Mutation notes on a minibinder for a methyltransferase family protein

The target is a methyltransferase family protein from Paenibacillus taihuensis.

Target sequence: MKAMYRNIHRVLKTGGYSVMFDVHPFMRPFSGEAGTLEVVKPYDKTGPIGDVPRYRWRVQDFVNAIVSSGLSLARLEEMYAVDGTFWVDESDDDVKQPSQAELDSYCDWKSNPLAALPQWLAVRSVK
Starting minibinder sequence: LKPRSSGDNIIIIVIDRVKKGGKYDPKNRILFLNQKLPKEEKRKILEKFVEKVSKGNRKQLRKVLKKEVLGE

Every structure and every binding outcome below is computed; nobody has measured an affinity for any of these designs.

1. This design carries I11V and Q60I. Within the binder, the two changes together do not alter its predicted affinity for the target, so the working design stays as it was. Ile11, on the first strand, pairs backbone to backbone with the target's Phe21 and also packs on it; Val11 keeps the pairing but loses the packing. Gln60, on the second helix, touches the target's Phe21 and Trp120, and its side chain hydrogen-bonds to the backbone of Tyr80. Ile60 gives up that bond and adds contact with Val82. Probably the small losses and gains roughly cancel.

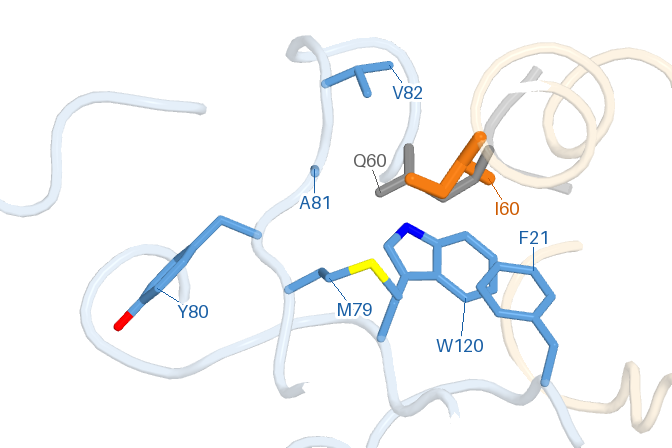
Close-up of Q60I, with the old side chain in gray, the new one in orange and the target's Phe21, Met79, Tyr80, Ala81, Val82 and Trp120 in blue. Only one of the repeated predictions is pictured each time, with dashes for its possible hydrogen bonds; only those that persist from model to model count as bonds in the text.

2. Next come G7A, in a loop, and I13S, on the first strand. For this double variant, the interface with the target is predicted to bind no differently, and neither mutation is kept. Gly7 loses its backbone hydrogen bond to the target's Arg28, and position 13 loses its backbone pairing with the target's Val19. Ser13 makes only light contacts. In partial exchange, binder Arg4 gains a hydrogen bond to the backbone of the target's Thr85, and the pairing with Phe21 passes from Ile11 to Ile10. The contacts don't settle why the balance comes out even.

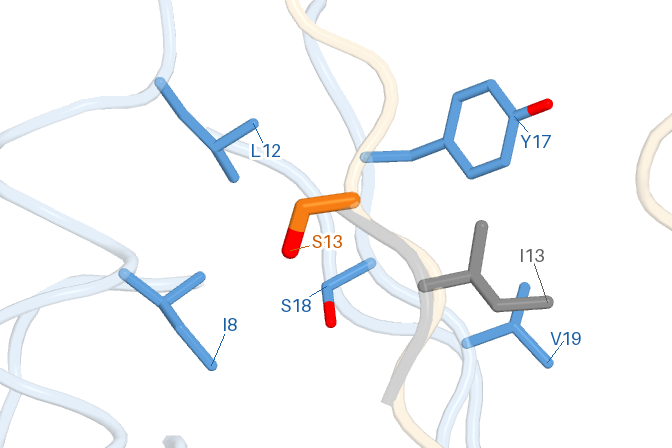
Close-up of I13S with the target's Ile8, Leu12, Tyr17, Ser18 and Val19.

3. Here the mutations are L1A and V18A, both in loops. Once they are in the sequence, affinity is expected to be unchanged, and the working design carries on without them. Neither Leu1 nor Val18 has a steady contact with the target. Ala1 only grazes Glu33, Trp87 and Asp89, and Ala18 touches nothing consistently. Trimming side chains that do little at the interface would be expected to cost little.

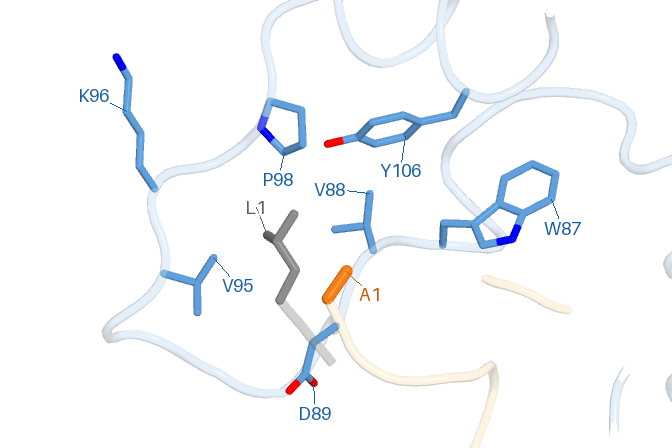
Close-up of L1A with the target's Trp87, Val88, Asp89, Val95, Lys96, Pro98 and Tyr106.

4. This design pairs E68W with V69I, neighbors on the second helix. Binding-wise, the variant is predicted to be improved, and both mutations enter the working design. Glu68 makes salt bridges with the target's Arg75 and Arg124, but sits close to Glu77, which has the same charge. Trp68 gives up the salt bridges and lies against Val19, Arg75, Glu77, Ala122, Val123 and Arg124. Ile69 now packs on Val19, which Val69 did not. A likely reason is the larger nonpolar contact, along with the loss of a like-charge clash, though the pair can't be separated.

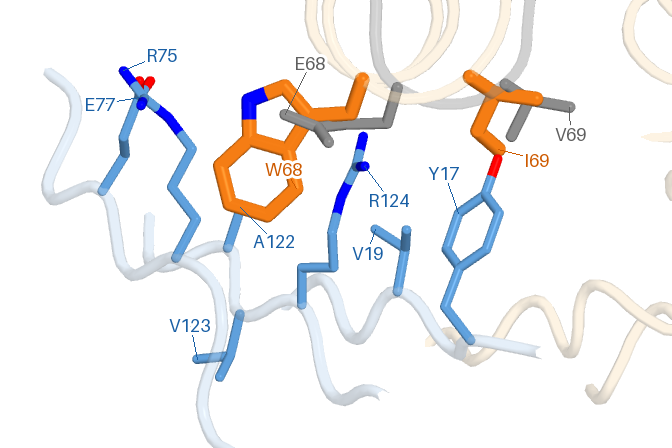
Close-up of E68W and V69I with the target's Tyr17, Val19, Arg75, Glu77, Ala122, Val123 and Arg124.

5. The mutations are N9Q, in a loop, and V14W, on the first strand. Within the binder, this combination decreases its predicted affinity for the target, so both are dropped. Asn9 packs on the target's Val23, while Gln9 only skims Phe21 and Asp22. Val14 sits on the target's Leu12, whereas Trp14 moves over to Tyr17. Binder Ile11 also loses its backbone pairing with Phe21, and Ile10 its contact with Asp22. Perhaps the bulk of tryptophan disturbs the strand, but Gln9 could share the blame.

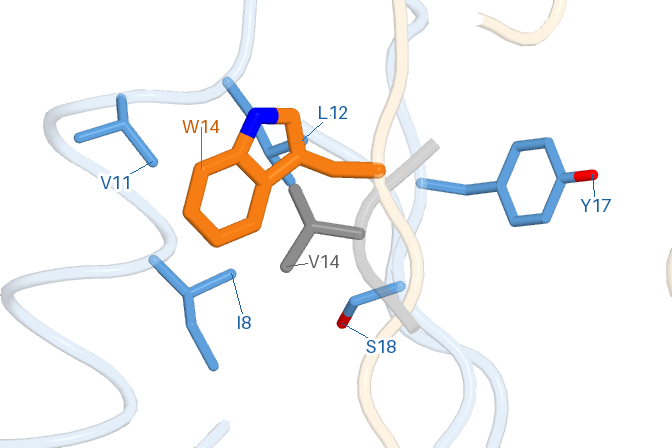
Close-up of V14W with the target's Ile8, Val11, Leu12, Tyr17 and Ser18.

6. Now P3L, in a loop, is combined with I13L, on the first strand. For this variant, the interface with the target is predicted to bind about as well as before, and the working design is unchanged. Pro3 has no steady contact at this stage, while Leu3 reaches the target's Phe86. Leu13 loses the backbone pairing with Val19 that Ile13 had. Arg4 also loses its hydrogen bond to the backbone of Thr85. The new nonpolar contact may simply be offset by these losses.

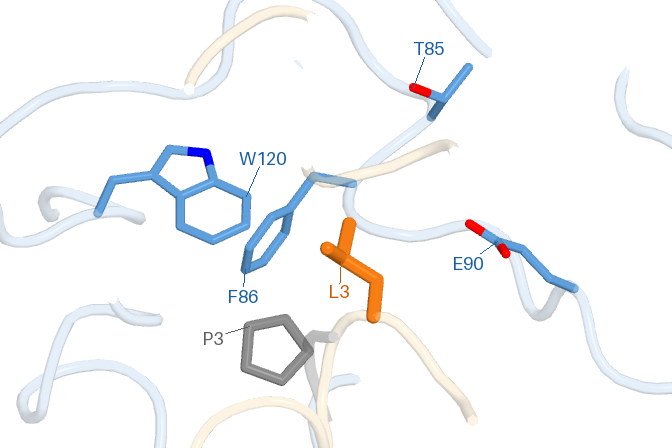
Close-up of P3L, the old binder laid onto the new pose, with the target's Thr85, Phe86, Glu90 and Trp120.

7. This design has I11F, on the first strand, and L61M, on the second helix. Once both are in the sequence, affinity is predicted to be higher, and both are carried forward. Ile11 pairs with and packs on the target's Phe21. Phe11 leaves that residue and packs instead on Met1, Met4, Tyr5, Ile8 and Met20. Met61 rests on Phe21 just as Leu61 did. The wide aromatic contact with a mostly nonpolar patch is the plausible gain, although L61M isn't tested alone.

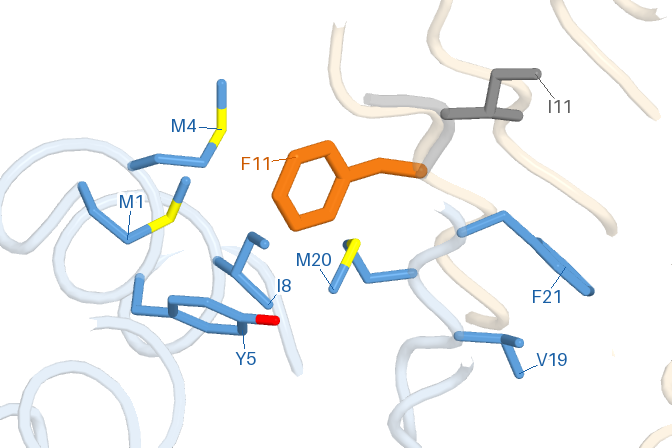
Close-up of I11F with the target's Met1, Met4, Tyr5, Ile8, Val19, Met20 and Phe21.

8. The pair here is Q35A, in a loop, and M61Q, on the second helix. Binding-wise, the variant is predicted to be impaired, and the working design keeps Gln35 and Met61. Gln35 lightly touches the target's Gly15 and Tyr17; Ala35 reaches neither steadily. Gln61 still packs on Phe21, but a polar side chain is probably a poorer partner for that ring than methionine. Elsewhere, binder Val64 loses its contact with the target's Ala122, and Gly7 its backbone hydrogen bond to Arg28.

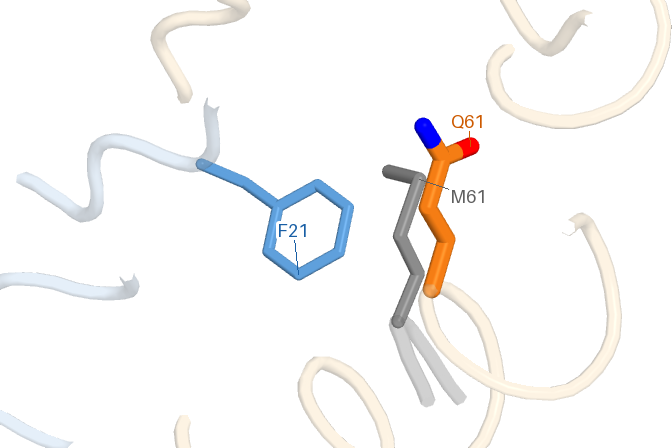
Close-up of M61Q with the target's Phe21.

9. G56R and N57M sit side by side on the second helix. Within the binder, this pair increases its predicted affinity for the target, and both join the working design. Gly56 only brushes the target's Thr85 and Trp120. Arg56 packs on Phe86 and Trp120, and its side chain hydrogen-bonds to the backbone of Phe86. Asn57 packs on Trp120, and Met57 covers Phe21 as well. The reason may be that longer side chains fill space the old ones left open; which mutation matters more is unknown.

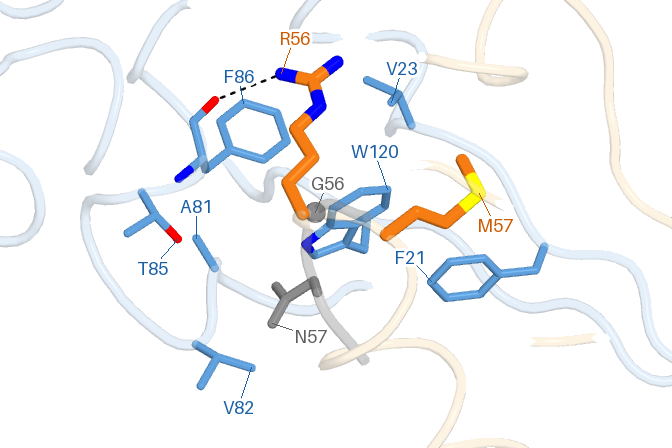
Close-up of G56R and N57M with the target's Phe21, Val23, Ala81, Val82, Thr85, Phe86 and Trp120.

10. Two strand residues change in this design, through I13M and I30Y. For the double variant, the interface with the target is predicted to bind worse, so neither is kept. Ile13 packs on the target's Ile8 and Leu12, and Met13 holds only Ile8. Position 30 packs on the target's Met4 with either side chain. The lost contact with Leu12 fits the direction of the result, but the contacts don't show what the larger, more polar Tyr30 contributes.

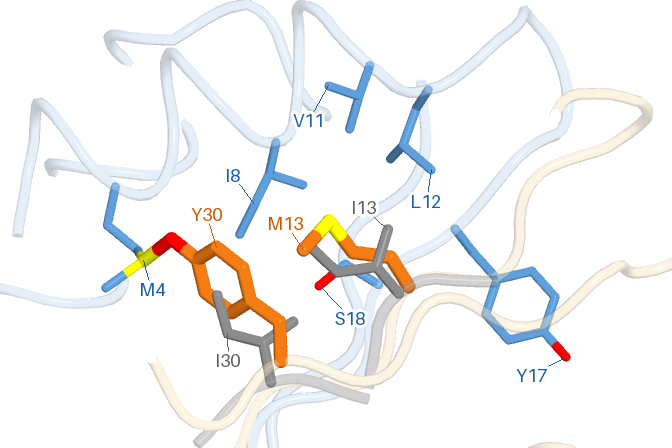
Close-up of I13M and I30Y with the target's Met4, Ile8, Val11, Leu12, Tyr17 and Ser18.

11. F11Y and V14N both fall on the first strand. Once they are in the sequence, affinity is predicted to be lower, and the working design keeps Phe11 and Val14. Tyr11 still packs on the target's Met4, Tyr5, Ile8 and Met20, but no longer on Met1. Asn14 keeps the backbone pairing and the packing with Tyr17 and adds a hydrogen bond to it. Placing polar groups where nonpolar ones sat is a possible cost, one that the added bond doesn't seem to repay.

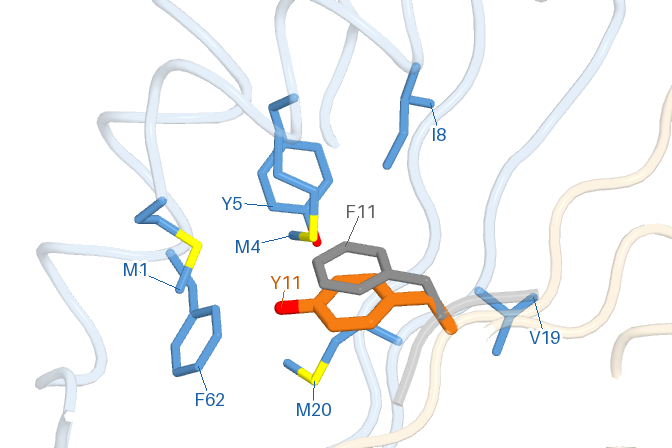
Close-up of F11Y with the target's Met1, Met4, Tyr5, Ile8, Val19, Met20 and Phe62.

12. This design has one mutation, I15P, in the loop just after the first strand. Binding-wise, the variant is predicted to be improved, and Pro15 enters the working design. The credit belongs to this mutation, though not to its own contacts: Ile15 packs on the target's Leu12, while Pro15 only grazes Val11 and Leu12. What appears instead is new packing by binder Pro3 on Met4, Asn7 and Val11. Proline is stiffer than isoleucine, which may help the binder hold its shape, but the contacts don't prove it.

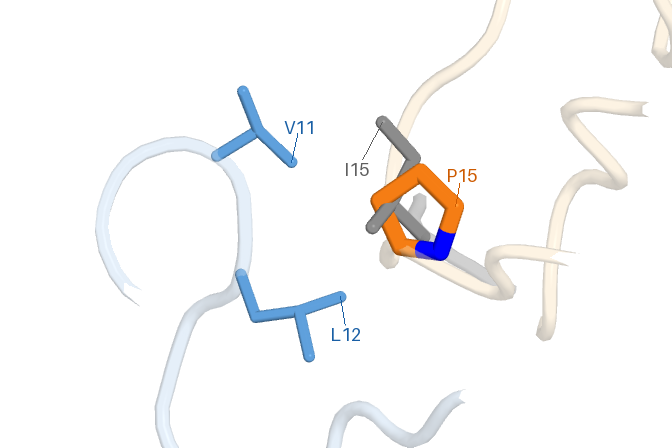
Close-up of I15P with the target's Val11 and Leu12.

13. The mutations are P3K, in a loop, and F11I, on the first strand. Within the binder, the two together greatly decrease its predicted affinity for the target, and both are rejected. Pro3 packs on the target's Met4, Asn7, Ile8 and Val11; Lys3 leaves them all and only skims Asp89. Ile11 keeps Met4, Ile8 and Met20 but loses Met1 and Tyr5. The modelled binder also shifts on the target, and Asp8 loses its salt bridges with Arg54 and Arg56. Swapping a nonpolar side chain for a charged one at position 3 is a likely contributor, as is the smaller residue at 11.

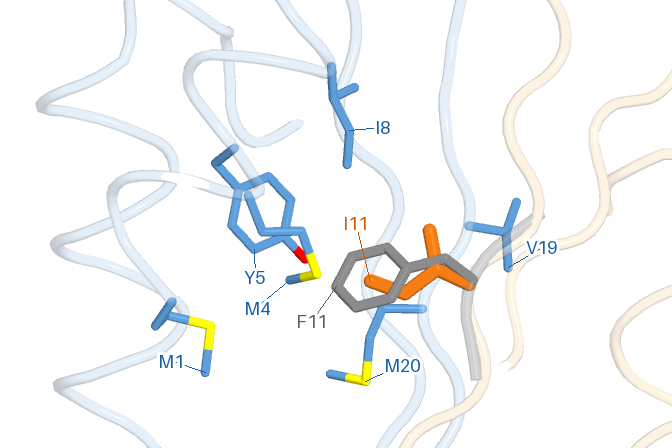
Close-up of F11I with the target's Met1, Met4, Tyr5, Ile8, Val19 and Met20.

14. Here F11Q, on the first strand, is joined by R17D, in a loop. For this variant, the interface with the target is predicted to bind worse, so the working design stays put. Gln11 gains hydrogen bonds to the target's Tyr5 and Ser18 but loses its packing on Met1 and Tyr5. Asp17 forms a salt bridge with the target's Lys13, where Arg17 had no steady contact. The new polar contacts apparently don't make up for losing the aromatic ring.

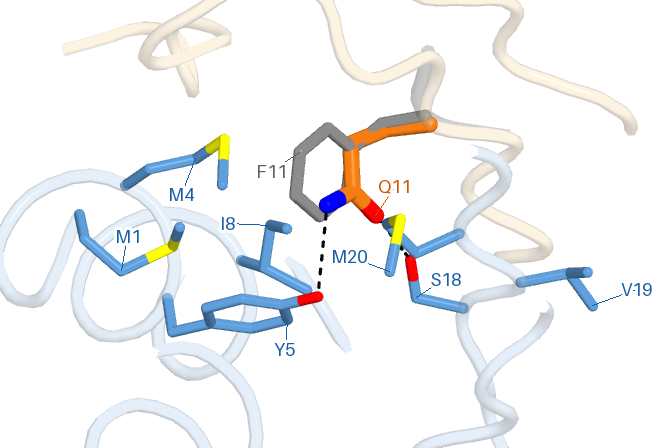
Close-up of F11Q with the target's Met1, Met4, Tyr5, Ile8, Ser18, Val19 and Met20.

15. I10V is the only mutation in this design, on the first strand. Once it is in the sequence, affinity is expected to be unchanged, and Ile10 stays. Both residues make the same backbone pairing with the target's Phe21. Binder Leu65 gains contact with Phe21, while Asn9 loses Phe62. Valine and isoleucine are close in size and character, so a small effect is unsurprising.

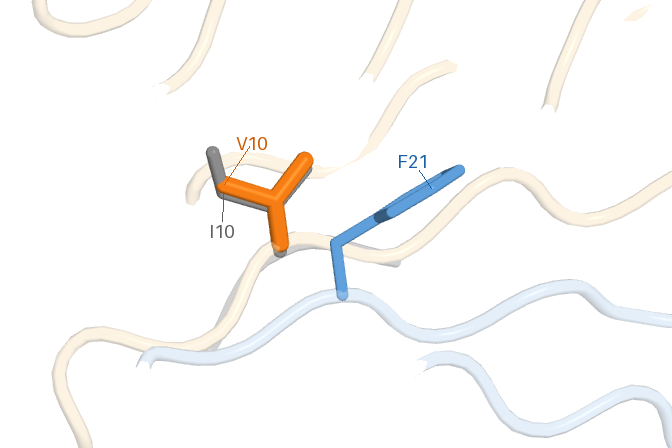
Close-up of I10V with the target's Phe21.

16. This design combines L1W, in a loop, with V14Y, on the first strand. Binding-wise, the variant is predicted to be severely impaired, and neither mutation is kept. Leu1 barely meets the target's Asn7 and Arg10, whereas Trp1 packs on Met4, Asn7, Ile8 and Val11. Pro3 already occupies that patch, and it loses Met4 and Val11. Tyr14 keeps Val14's pairing and packing with Tyr17, but Gln35 loses its hydrogen bond to the backbone of Gly15. Bulky Trp1 may be crowding out Pro3, though that hardly explains so large a drop.

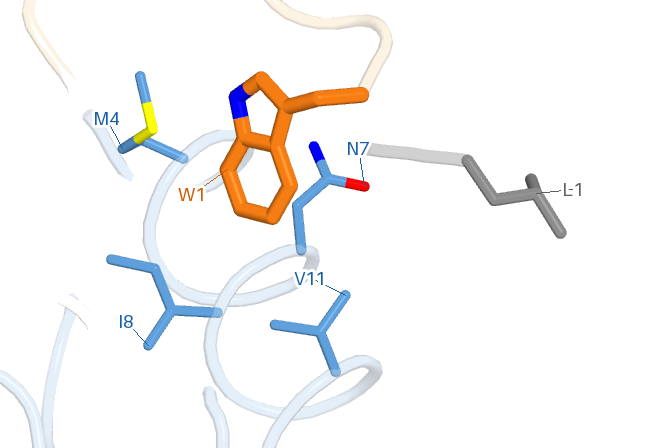
Close-up of L1W, the old binder laid onto the new pose, with the target's Met4, Asn7, Ile8 and Val11.

The best design overall is therefore the one reached with I15P. It carries E68W, V69I, I11F, L61M, G56R, N57M and I15P, and is predicted to bind far better than the starting minibinder.

Final minibinder sequence: LKPRSSGDNIFIIVPDRVKKGGKYDPKNRILFLNQKLPKEEKRKILEKFVEKVSKRMRKQMRKVLKKWILGE

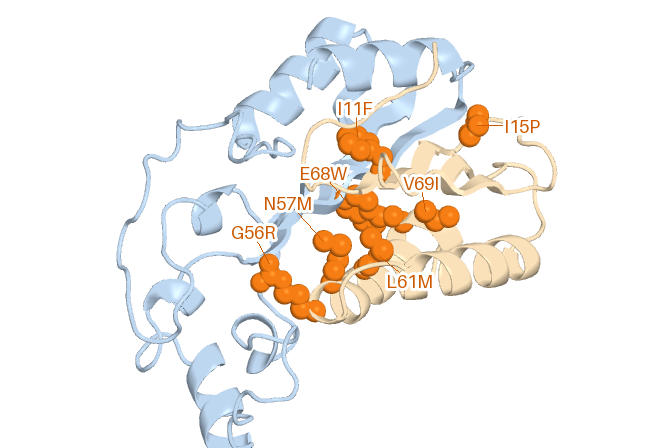
The whole final complex, with the target in pale blue, the binder in pale orange and the side chains that differ from the start as orange spheres.

So what does this target want from a binder? The predictions favor a nonpolar first strand with an aromatic residue at position 11, set against the target's Met1, Met4, Tyr5, Ile8 and Met20. Tyrosine, glutamine and isoleucine there all come out worse than phenylalanine, though always alongside a second mutation. Position 14 is best left as valine: tryptophan, asparagine and tyrosine each appear in a weaker design, again never alone. Position 10 accepts isoleucine or valine.

On the second helix, the predictions favor broad side chains: Trp68 across Val19 and the Arg75 to Arg124 surface, Met61 on Phe21, and Arg56 and Met57 around Phe86 and Trp120. Ile69 adds to the contact with Val19. In the loops, Pro15 is the best-supported choice because it was tested alone, and Pro3 suits the patch around Met4 and Val11 once Pro15 is present.

What to avoid, by the same predictions, is putting charge at position 3, polar groups at position 11 or bulk at position 14. Extra hydrogen bonds or salt bridges don't reliably pay for lost nonpolar contact here.